The site examined here, on a helicase helix-turn-helix domain-containing protein from Apilactobacillus, posed a problem of mixed chemistry. Its largely helical surface placed aromatic and aliphatic side chains among hydroxyl groups and carboxylates, so a binder had to cover nonpolar area without leaving polar groups buried and unpaired. All structures and outcomes below were computed, and none was tested experimentally.

Target sequence: MQIDDDFLILLFSDTQPRRPKLIENLLAGKKTVSTLFWGMRYELINYCELFSNYKNFNIINNLKLLIDKKYLKKTIDGEHLLLTSAGKEQQNDILNNYYLPRHSEIYHKYNILRFKKRFLLALQVSSEYSFSNKKYYPLKMNILEYNLIKKWFKLNKDSQLSTKMYRLLYTFAESMNDDMAWQLMTTLTGHAKVALTADQQSKYLNTTILQLYFRQIDMFCVLLKFIKSSNEYNFLEPLTVGIRVNLMSNASLKTFELFLDGYSLNETAYYRHIKVNTVKEHLLNAAITLPKKQFPYNRLLSLKSLKIFQQRFTGNIDDWQFTAVKNDNLSFFDFRLYQIFRSKVDE

Starting 90-residue minibinder: MSLREIKKMMRDLVREVRDSNGKGAEEFREQAEDITEAIDEAIEEAKENGKSTRRRYRAYIRWVLFLLFAGNPAAMKDLEAEEDDDDDDD

Predicted complex (target, then binder):
């Protein structure tokens, strides 16, 4: 997939230096504490893992071109990029007209691309069934997913299946703007109808393949929400089985649940059969990915520690250095957790 | 071609499919492709001339759903009802 210059310009700031490799890792779905922490500080966490399905995902060459075009500049340390004045003007020009994904509350909780493939095959099967046709080439998927759709079809085939699918698609298409509805309709394959390619869709809509991808992610997020909102669409609920994901890794979640049950860091490490430092990494992952109220900072940041941090650190959280507290019997874990604490708003 | 003319082609094909007792859109594939091309061109022309595209997209949605589910009475009924809400842009 070719990345739009407009998207890349939106990822940078004229006042906050940002590390391009870290942004690349965030978009690719690397969930290390460092990647997630700075993703949060850059206000880019919503875009985490949008490109996780692309092998060899790389934006560095595209960013070099933006530097050559004078939209971005390197900082003195050579490790960060800033928007130039021209880059900021360009960012302002595209901000209201460039589509960015809006449903991270859904695509961070569900594998939407997997749901999309299931839905598209279920639709194809339903369409061919309405014509009593058993001779067609089903949309390609792995054997496990194909078997899930076969089972779904056997349980749901009846005289009403095509009517229910028709009613869903009609209502859903009417709920969106014309270009998105056209994109939806041309994505469908069924009897006597083959989906358009992304290249064909992009030419017709006069937009980029990346713009189609962002709209498609949100489209299927809204569709998933749509089928969960009404008993009329519950015949499609089985398409959502086993697609739950979490921005917090499964390992981090298990560690966090034990910690919430009241176990100490050492007890949690014991029961999880991992090192204490790994427990700390999992808890930092949890603190970054959860709302402030859902993480128990008071169990880890004592009033004494908070007082020291408050005395030593003012201004921009991005500029704070652990070396300022290295002689105060505070760990890097304590420091990073304090940065997270100060980054989160009370909601 | 006007949206009214395209909708007439759609209705005429719906009636032919119904009269053939549900025998497939396969026999009417070329006609269906002509209609699809016509509505795509009408949408493109409306965009080029700065005209509203909403009614054309609505017709397109119903047309695609007819192609996918032509054996479904609701799809046929919706296409036939398009005549009652028909265009004033001609």
């Amino acid at each position: 997939m070719q990345i739009d210059d407009d998207f890349l310009i939106l990822l940078f700031s004229d006042t906050q230096p940002r590390r391009p490799k870290l942004i690349e890792n965030l978009l690719a779905g690397k969930k290390t504490v460092s990647t997630l922490f700075w993703g949060m500080r850059y206000e880019l966490i919503n875009y985490c893992e949008l490109f996780s399905n692309y092998k060899n995902f790389n934006i560095i060459n595209n960013l070099k071109l933006l530097i050559d075009k004078k939209y971005l500049k390197k900082t003195i340390d050579g490790e960060h990029l800033l928007l130039t004045s021209a880059g900021k003007e360009q960012q302002n020009d595209i901000l209201n007209n460039y589509y960015l994904p809006r449903h991270s509350e859904i695509y961070h909780k569900y594998n939407i691309l997997r749901f999309k493939k299931r839905f598209l095959l279920a639709l194809q099967v339903s369409s061919e069934y309405s014509f009593s046709n058993k001779k067609y080439y089903p949309l390609k998927m792995n054997i496990l997913e194909y078997n899930l759709i076969k089972k779904w079809f056997k349980l749901n085939k009846d005289s009403q299946l095509s009517t229910k699918m028709y009613r869903l698609l009609y209502t859903f298409a009417e709920s969106m703007n014309d270009d998105m509805a056209w994109q939806l309709m041309t994505t469908l394959t069924g009897h006597a109808k083959v989906a358009l390619t992304a290249d064909q869709q992009s030419k017709y809509l006069n937009t980029t393949i990346l713009q189609l991808y962002f709209r498609q992610i949100d489209m299927f997020c809204v569709l998933l929400k749509f089928i969960k909102s009404s008993n009329e669409y519950n015949f499609l609920e089985p398409l959502t089985v086993g697609i739950r994901v979490n921005l917090m890794s499964n390992a981090s979640l298990k560690t966090f649940e034990l910690f919430l049950d009241g176990y100490s860091l050492n007890e949690t490490a014991y029961y999880r059969h991992i090192k204490v430092n790994t427990v700390k990494e999992h808890l930092l992952n949890a603190a970054i990915t959860l709302p402030k109220k859902q993480f128990p900072y008071n169990r880890l940041l004592s009033l004494k520690s908070l007082k020291i941090f408050q005395q030593r650190f003012t201004g921009n959280i991005d500029d704070w250095q652990f070396t300022a507290v290295k002689n105060d019997n505070l760990s890097f874990f304590d420091f990073r957790l304090y940065q997270i604490f100060r980054s989160k708003v009370d909601e | 071609m006007s949206l009214r003319e395209i909708k007439k082609m759609m209705r005429d094909l719906v009636r032919e499919v119904r009269d053939s007792n549900g025998k497939g859109a396969e026999e009417f594939r070329e006609q269906a492709e002509d209609i699809t091309e016509a509505i795509d061109e009408a949408i493109e022309e409306a965009k080029e001339n700065g005209k509203s595209t909403r009614r054309r997209y609505r017709a397109y949605i119903r047309w695609v759903l007819f192609l996918l589910f032509a054996g479904n009475p609701a799809a046929m009924k919706d296409l036939e009802a398009e005549e009652d809400d028909d265009d004033d842009d001609d």

Each step was compared with the reference, the best design up to that point. All mutations were in the binder.

## Step 1: G22P

Binder G22 lay in a loop and had no stable contact with the target. Versus the reference, G22P was predicted to be a far weaker binder, and it was discarded. Proline made no lasting contact either. Elsewhere, binder E16 gained a hydrogen bond to target H191, while binder R62 lost target Y170 and binder L68 lost target K193. Proline may have forbidden a backbone conformation that glycine allowed, disturbing the arrangement of the helices.

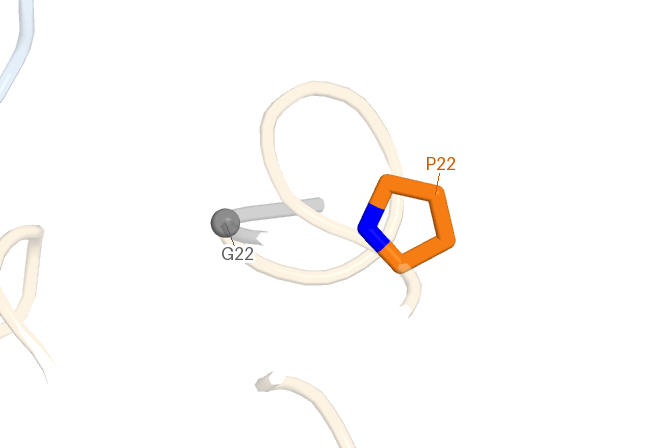
G22P with the old binder superposed on the new pose, the old side chain in gray and the new in orange; target residues, blue in the close-ups, are too distant to appear. Each close-up shows one of several predicted models, with close polar atoms joined by dashes; a bond that most other predictions lack is treated as absent in the text.

## Step 2: Y60F and A75V

Binder Y60, in helix 3, packed against target W182, M185 and T186, and binder A75, in helix 4, against target Y166. The variant's predicted affinity rose, and it became the reference. F60 and V75 kept the same partners, while binder F69 additionally reached target L169. Removing an apparently unpaired hydroxyl and offering more hydrocarbon to a tyrosine ring could each have helped, but their contributions were not separated.

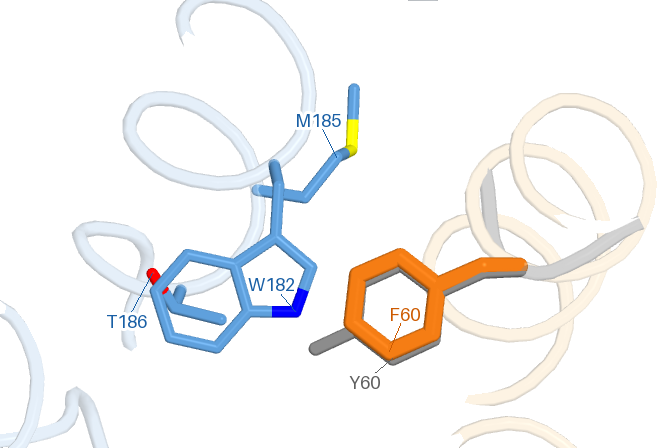
Y60F with target W182, M185 and T186.

## Step 3: F69N

Binder F69, in helix 3, packed against target S126, S127, S162, M165, Y166 and L169. The predicted outcome of F69N was a loss of affinity, and phenylalanine was retained. Asparagine only grazed target S130, F131, S162 and Y166. The small polar amide probably left empty a pocket that the ring had filled.

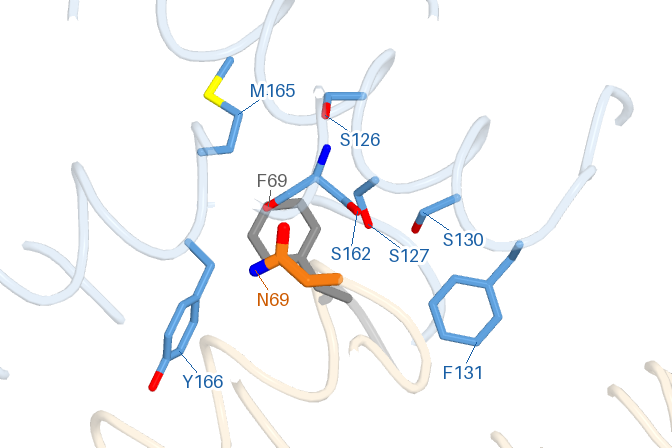
F69N with target S126, S127, S130, F131, S162, M165 and Y166.

## Step 4: E44L

Binder E44, in helix 2, made only marginal contact with target Y204. With E44L, modelled binding went up, and the mutation was carried forward. Leucine packed against Y204, probably suiting the aromatic ring better than a carboxylate had. Binder D40 also gained a hydrogen bond to target W182, binder K47 a salt bridge to target D179, and binder L79 packing against target Y166, although binder R62 and L65 each lost some packing.

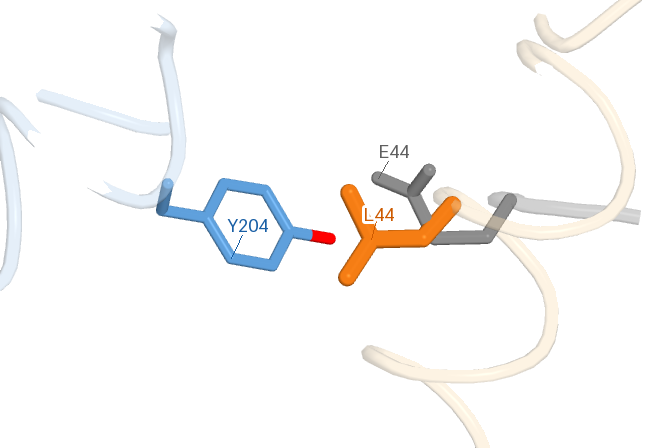
E44L with target Y204.

## Step 5: N72T and V75S

Binder N72, in the loop before helix 4, hydrogen-bonded to target S162 and T163, and binder V75 rested on target Y166. The double mutant was predicted to bind more weakly than the reference and was dropped. T72 packed against S162 without those hydrogen bonds, and S75 still touched Y166. Binder L79 lost Y166, and binder R58 lost its salt bridge to target E174. Poorer polar pairing at 72, less nonpolar surface at 75, or both may have been responsible.

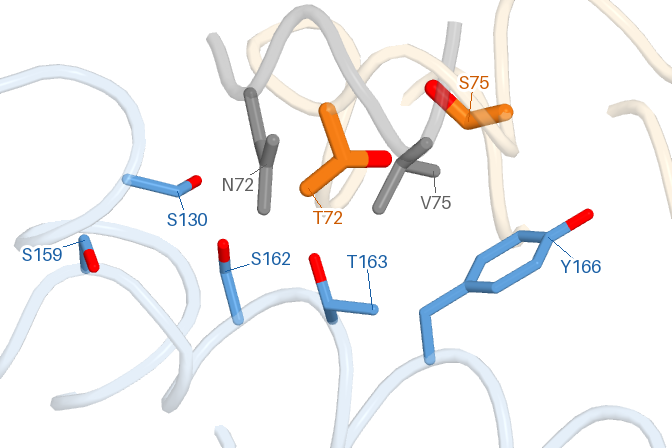
N72T and V75S with target S130, S159, S162, T163 and Y166.

## Step 6: L44M and V64A

Binder L44 packed against target Y204, and binder V64, in helix 3, against target M185 and K193. Predicted affinity stayed about level, so the reference was kept. Both new residues held the same partners. Binder I61, L65 and L67 gained packing while F60 and L68 lost some, suggesting that helix 3 settled around the smaller alanine. The pair was tolerated, though opposing effects could not be excluded.

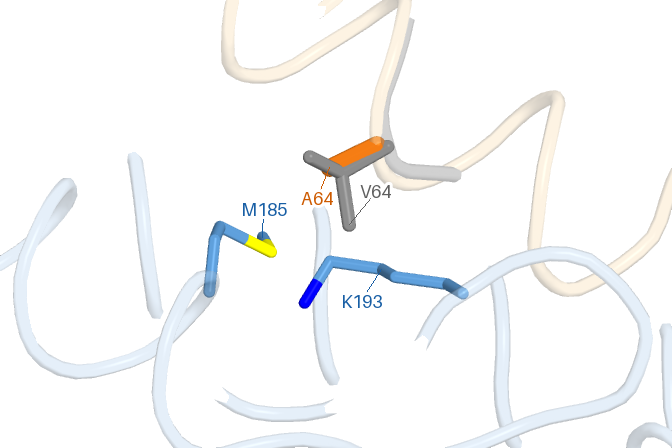
V64A with target M185 and K193.

## Step 7: I43Y

Binder I43, in helix 2, only brushed target Y204. For I43Y the prediction was a large loss of affinity, and isoleucine stayed. Tyrosine hydrogen-bonded to target D179 and packed against W182, while binder D40 lost its hydrogen bond to W182. These contacts alone did not explain so large a decline. The bulky ring may have crowded the interface or disturbed packing between the binder's helices.

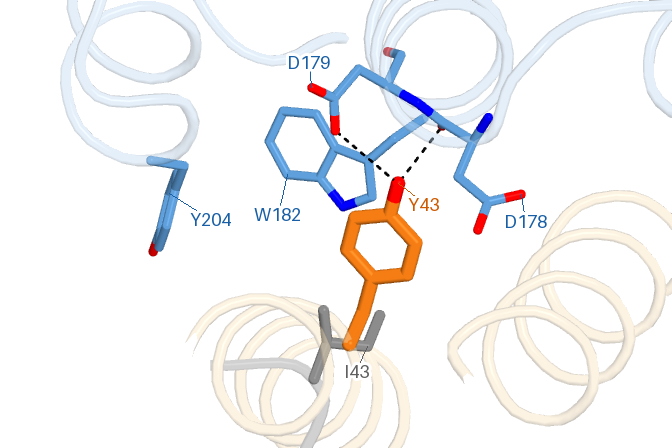
I43Y with target D178, D179, W182 and Y204.

## Step 8: D78E

Binder D78, in helix 4, lay against target Y166. On introducing D78E, computed binding stayed about the same, and the mutation was not adopted. The longer glutamate kept that packing and formed a salt bridge with target R167. Binder L68 gained a backbone hydrogen bond to target S130, but binder N72 lost its hydrogen bonds to target S162 and T163. The gains and losses may have cancelled.

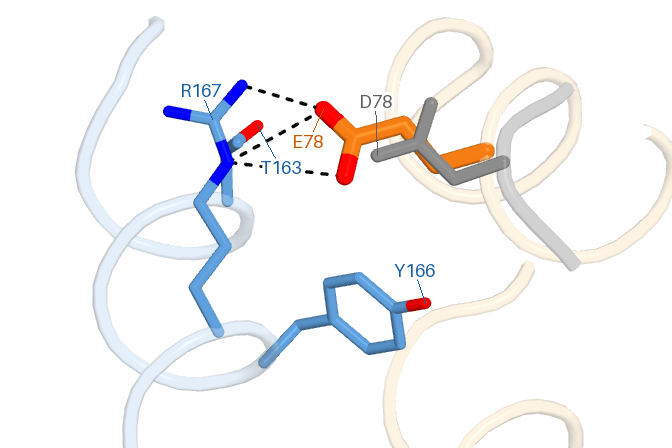
D78E with target T163, Y166 and R167.

## Step 9: R29Q

Binder R29, in helix 2, had touched target A192 in the starting design but had no persistent contact in the reference. R29Q was predicted to be about as good a binder, and the reference stood. Glutamine also stayed clear of the target, so the positive charge here appeared to contribute little.

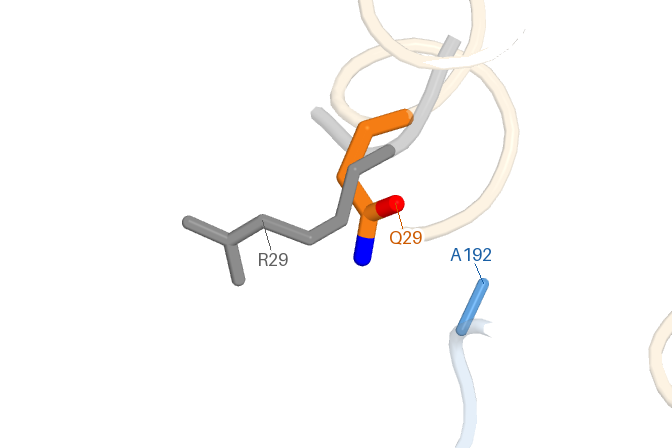
R29Q with target A192.

## Step 10: R58F and V75D

Binder R58, in helix 3, formed a salt bridge with target E174, and binder V75 packed against target Y166. The variant's predicted affinity sank below that of the reference, and neither mutation was kept. F58 made only glancing contact with target Y170 and E174. D75 hydrogen-bonded to target T163 in place of packing on Y166, while binder N72 lost its bond to T163 and binder D78 its packing on Y166. The broken ion pair and the charge placed near an aromatic ring were both plausible causes.

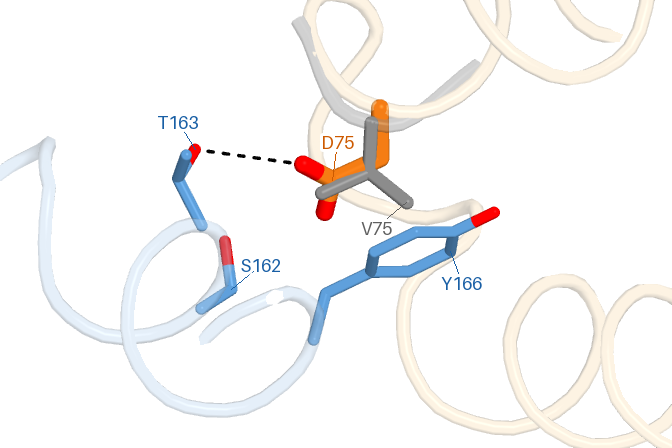
V75D with target S162, T163 and Y166.

## Step 11: E82D

Binder E82, in helix 4, hydrogen-bonded to target Y170 and packed against it. The predicted result of E82D was essentially no change in affinity, and glutamate remained. Aspartate preserved the hydrogen bond but not the packing, suggesting that the extra methylene added little.

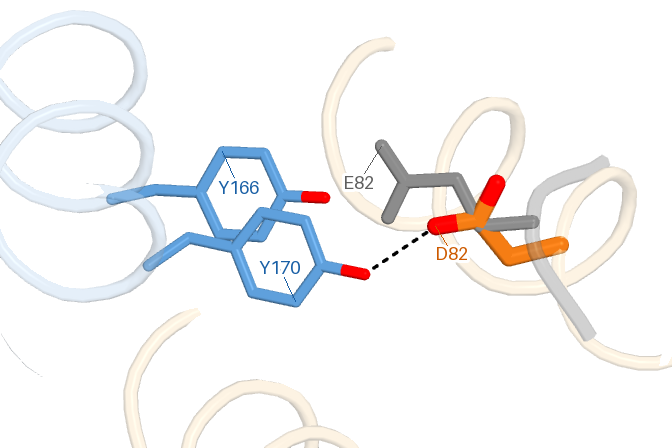
E82D with target Y166 and Y170.

## Step 12: N72I and L79R

Binder N72 hydrogen-bonded to target S162 and T163, and binder L79, in helix 4, packed against target Y166. Modelled binding went down with this pair, which was set aside. The binder shifted on the target, with I72 lying against Y166 and R79 finding no stable partner. Binder L68, F69 and D78 lost some packing, while I61, R62 and L65 gained some. Isoleucine could not supply the amide's hydrogen bonds and arginine did not replace the leucine contact, so either could have loosened this end of the interface.

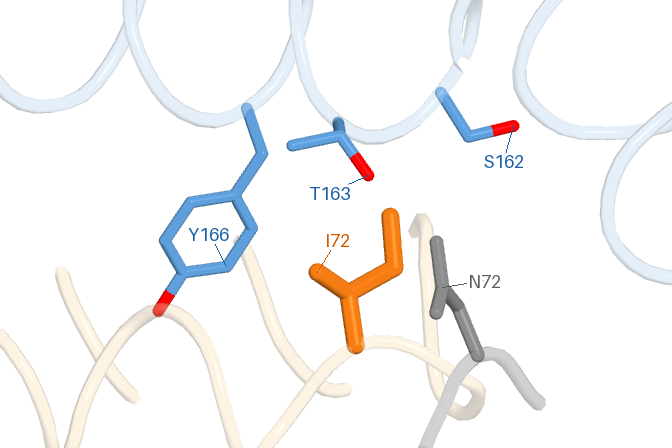
N72I with target S162, T163 and Y166, the old binder superposed on the new pose.

## Step 13: D40N

Binder D40, in helix 2, hydrogen-bonded to target W182 and engaged target Y204 through packing and a backbone hydrogen bond. Versus the reference, D40N was predicted to be the stronger binder, and it became the new reference. Asparagine made the same contacts, which therefore did not explain the gain. A neutral amide may have been cheaper to bury, or less repelled by the acidic target residues D178 and D179.

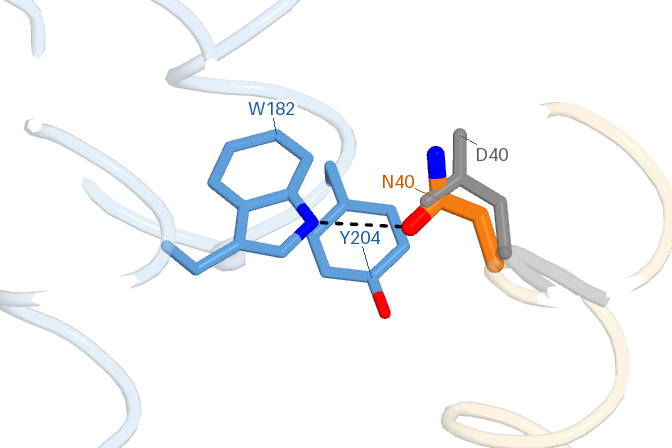
D40N with target W182 and Y204.

## Step 14: R29Q and R62N

Binder R29 now grazed target A192, and binder R62, in helix 3, grazed target Y170. Predicted affinity remained near that of the reference, which was retained. Q29 had no lasting contact, N62 still only skimmed Y170, and binder D78 lost a hydrogen bond to target Y166. Both arginines were probably peripheral to the interface.

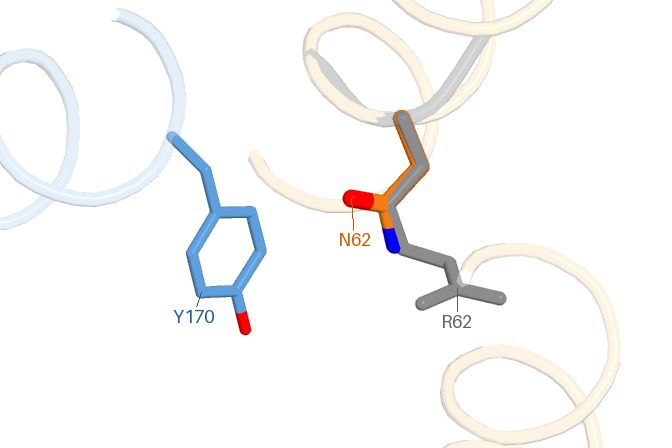
R62N with target Y170.

## Step 15: R29Q

R29Q was next tested alone in the background containing N40, where binder R29 lightly touched target A192. No appreciable change in affinity was predicted, and arginine was kept. The contact with A192 lapsed, consistent with its having been too slight to matter.

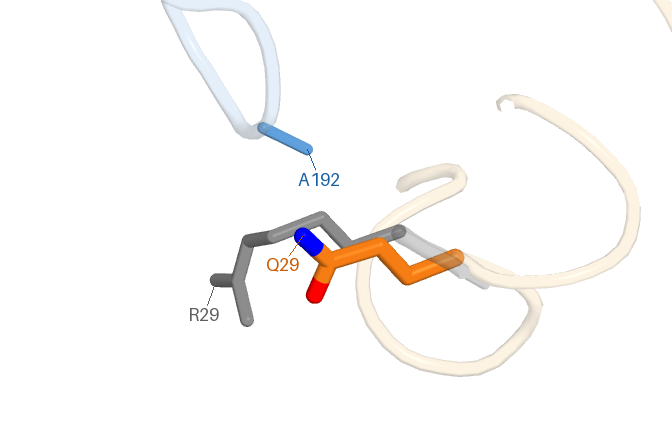
R29Q with target A192.

## Step 16: R54H and D78E

Binder R54, in helix 3, formed a salt bridge with target D178, and binder D78 hydrogen-bonded to and packed against target Y166. Computed binding held roughly steady, and the reference was unchanged. H54 hydrogen-bonded to D178, and E78 again paired with target R167 while packing on Y166. As in step 8, binder N72 lost its hydrogen bonds to target S162 and T163. These substitutions seemed to exchange polar contacts without net benefit.

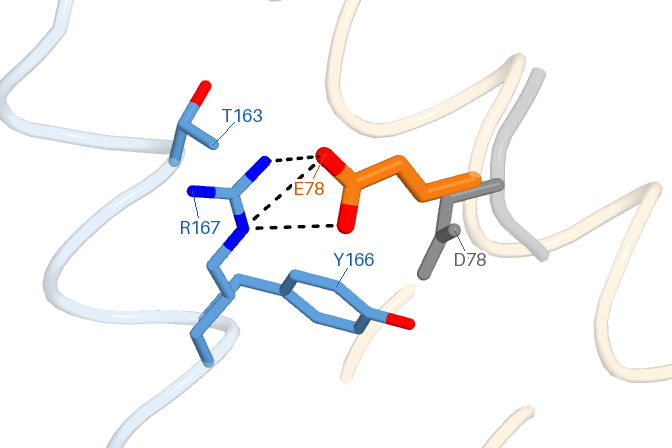
D78E with target T163, Y166 and R167.

## The final design

The best design came from step 13 and carried D40N, E44L, Y60F and A75V. It was predicted to bind far better than the starting design, and its interface was modelled with confidence.

Final sequence: MSLREIKKMMRDLVREVRDSNGKGAEEFREQAEDITEAINEAILEAKENGKSTRRRYRAFIRWVLFLLFAGNPAVMKDLEAEEDDDDDDD

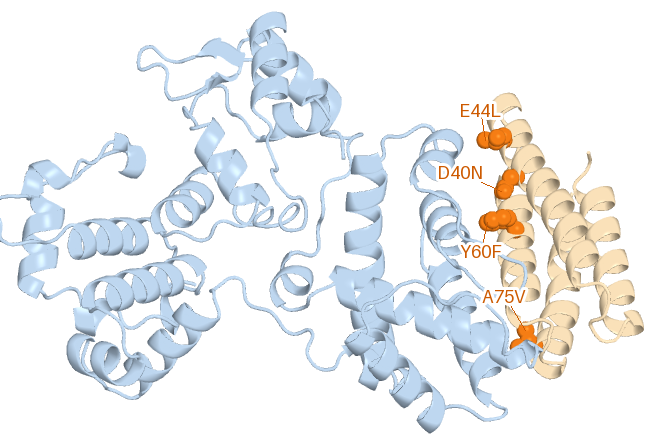
The final complex, with the target in pale blue, the binder in pale orange and the side chains that differ from the start as orange spheres.

## What the predictions favored

The predictions favored a largely nonpolar face on binder helix 3. Binder Y57 and F60 lay against target W182, I61 and V64 against target M185, and L65 against target Y166, L169 and Y170, while L68 reached target L123, S127 and L188. The large ring of binder F69, beside target M165 and Y166, was preferred to a small amide.

On helix 2, they favored a neutral amide at binder position 40 and a nonpolar side chain at 44, both against target Y204. On helix 4, nonpolar V75 and L79 against target Y166 accompanied the better designs, as did N72 in the preceding loop, although these positions were changed only in pairs. Around this core, binder K47 and R54 complemented target D179 and D178, and either acidic residue served at binder positions 78 and 82.

The predictions argued most strongly against proline at binder position 22 and tyrosine at 43, and more tentatively against polar replacements at 75 and 79 or loss of R58. Additional polar contacts were not sufficient in themselves. The predicted gains came with modest changes that made the contact surface less charged or less polar.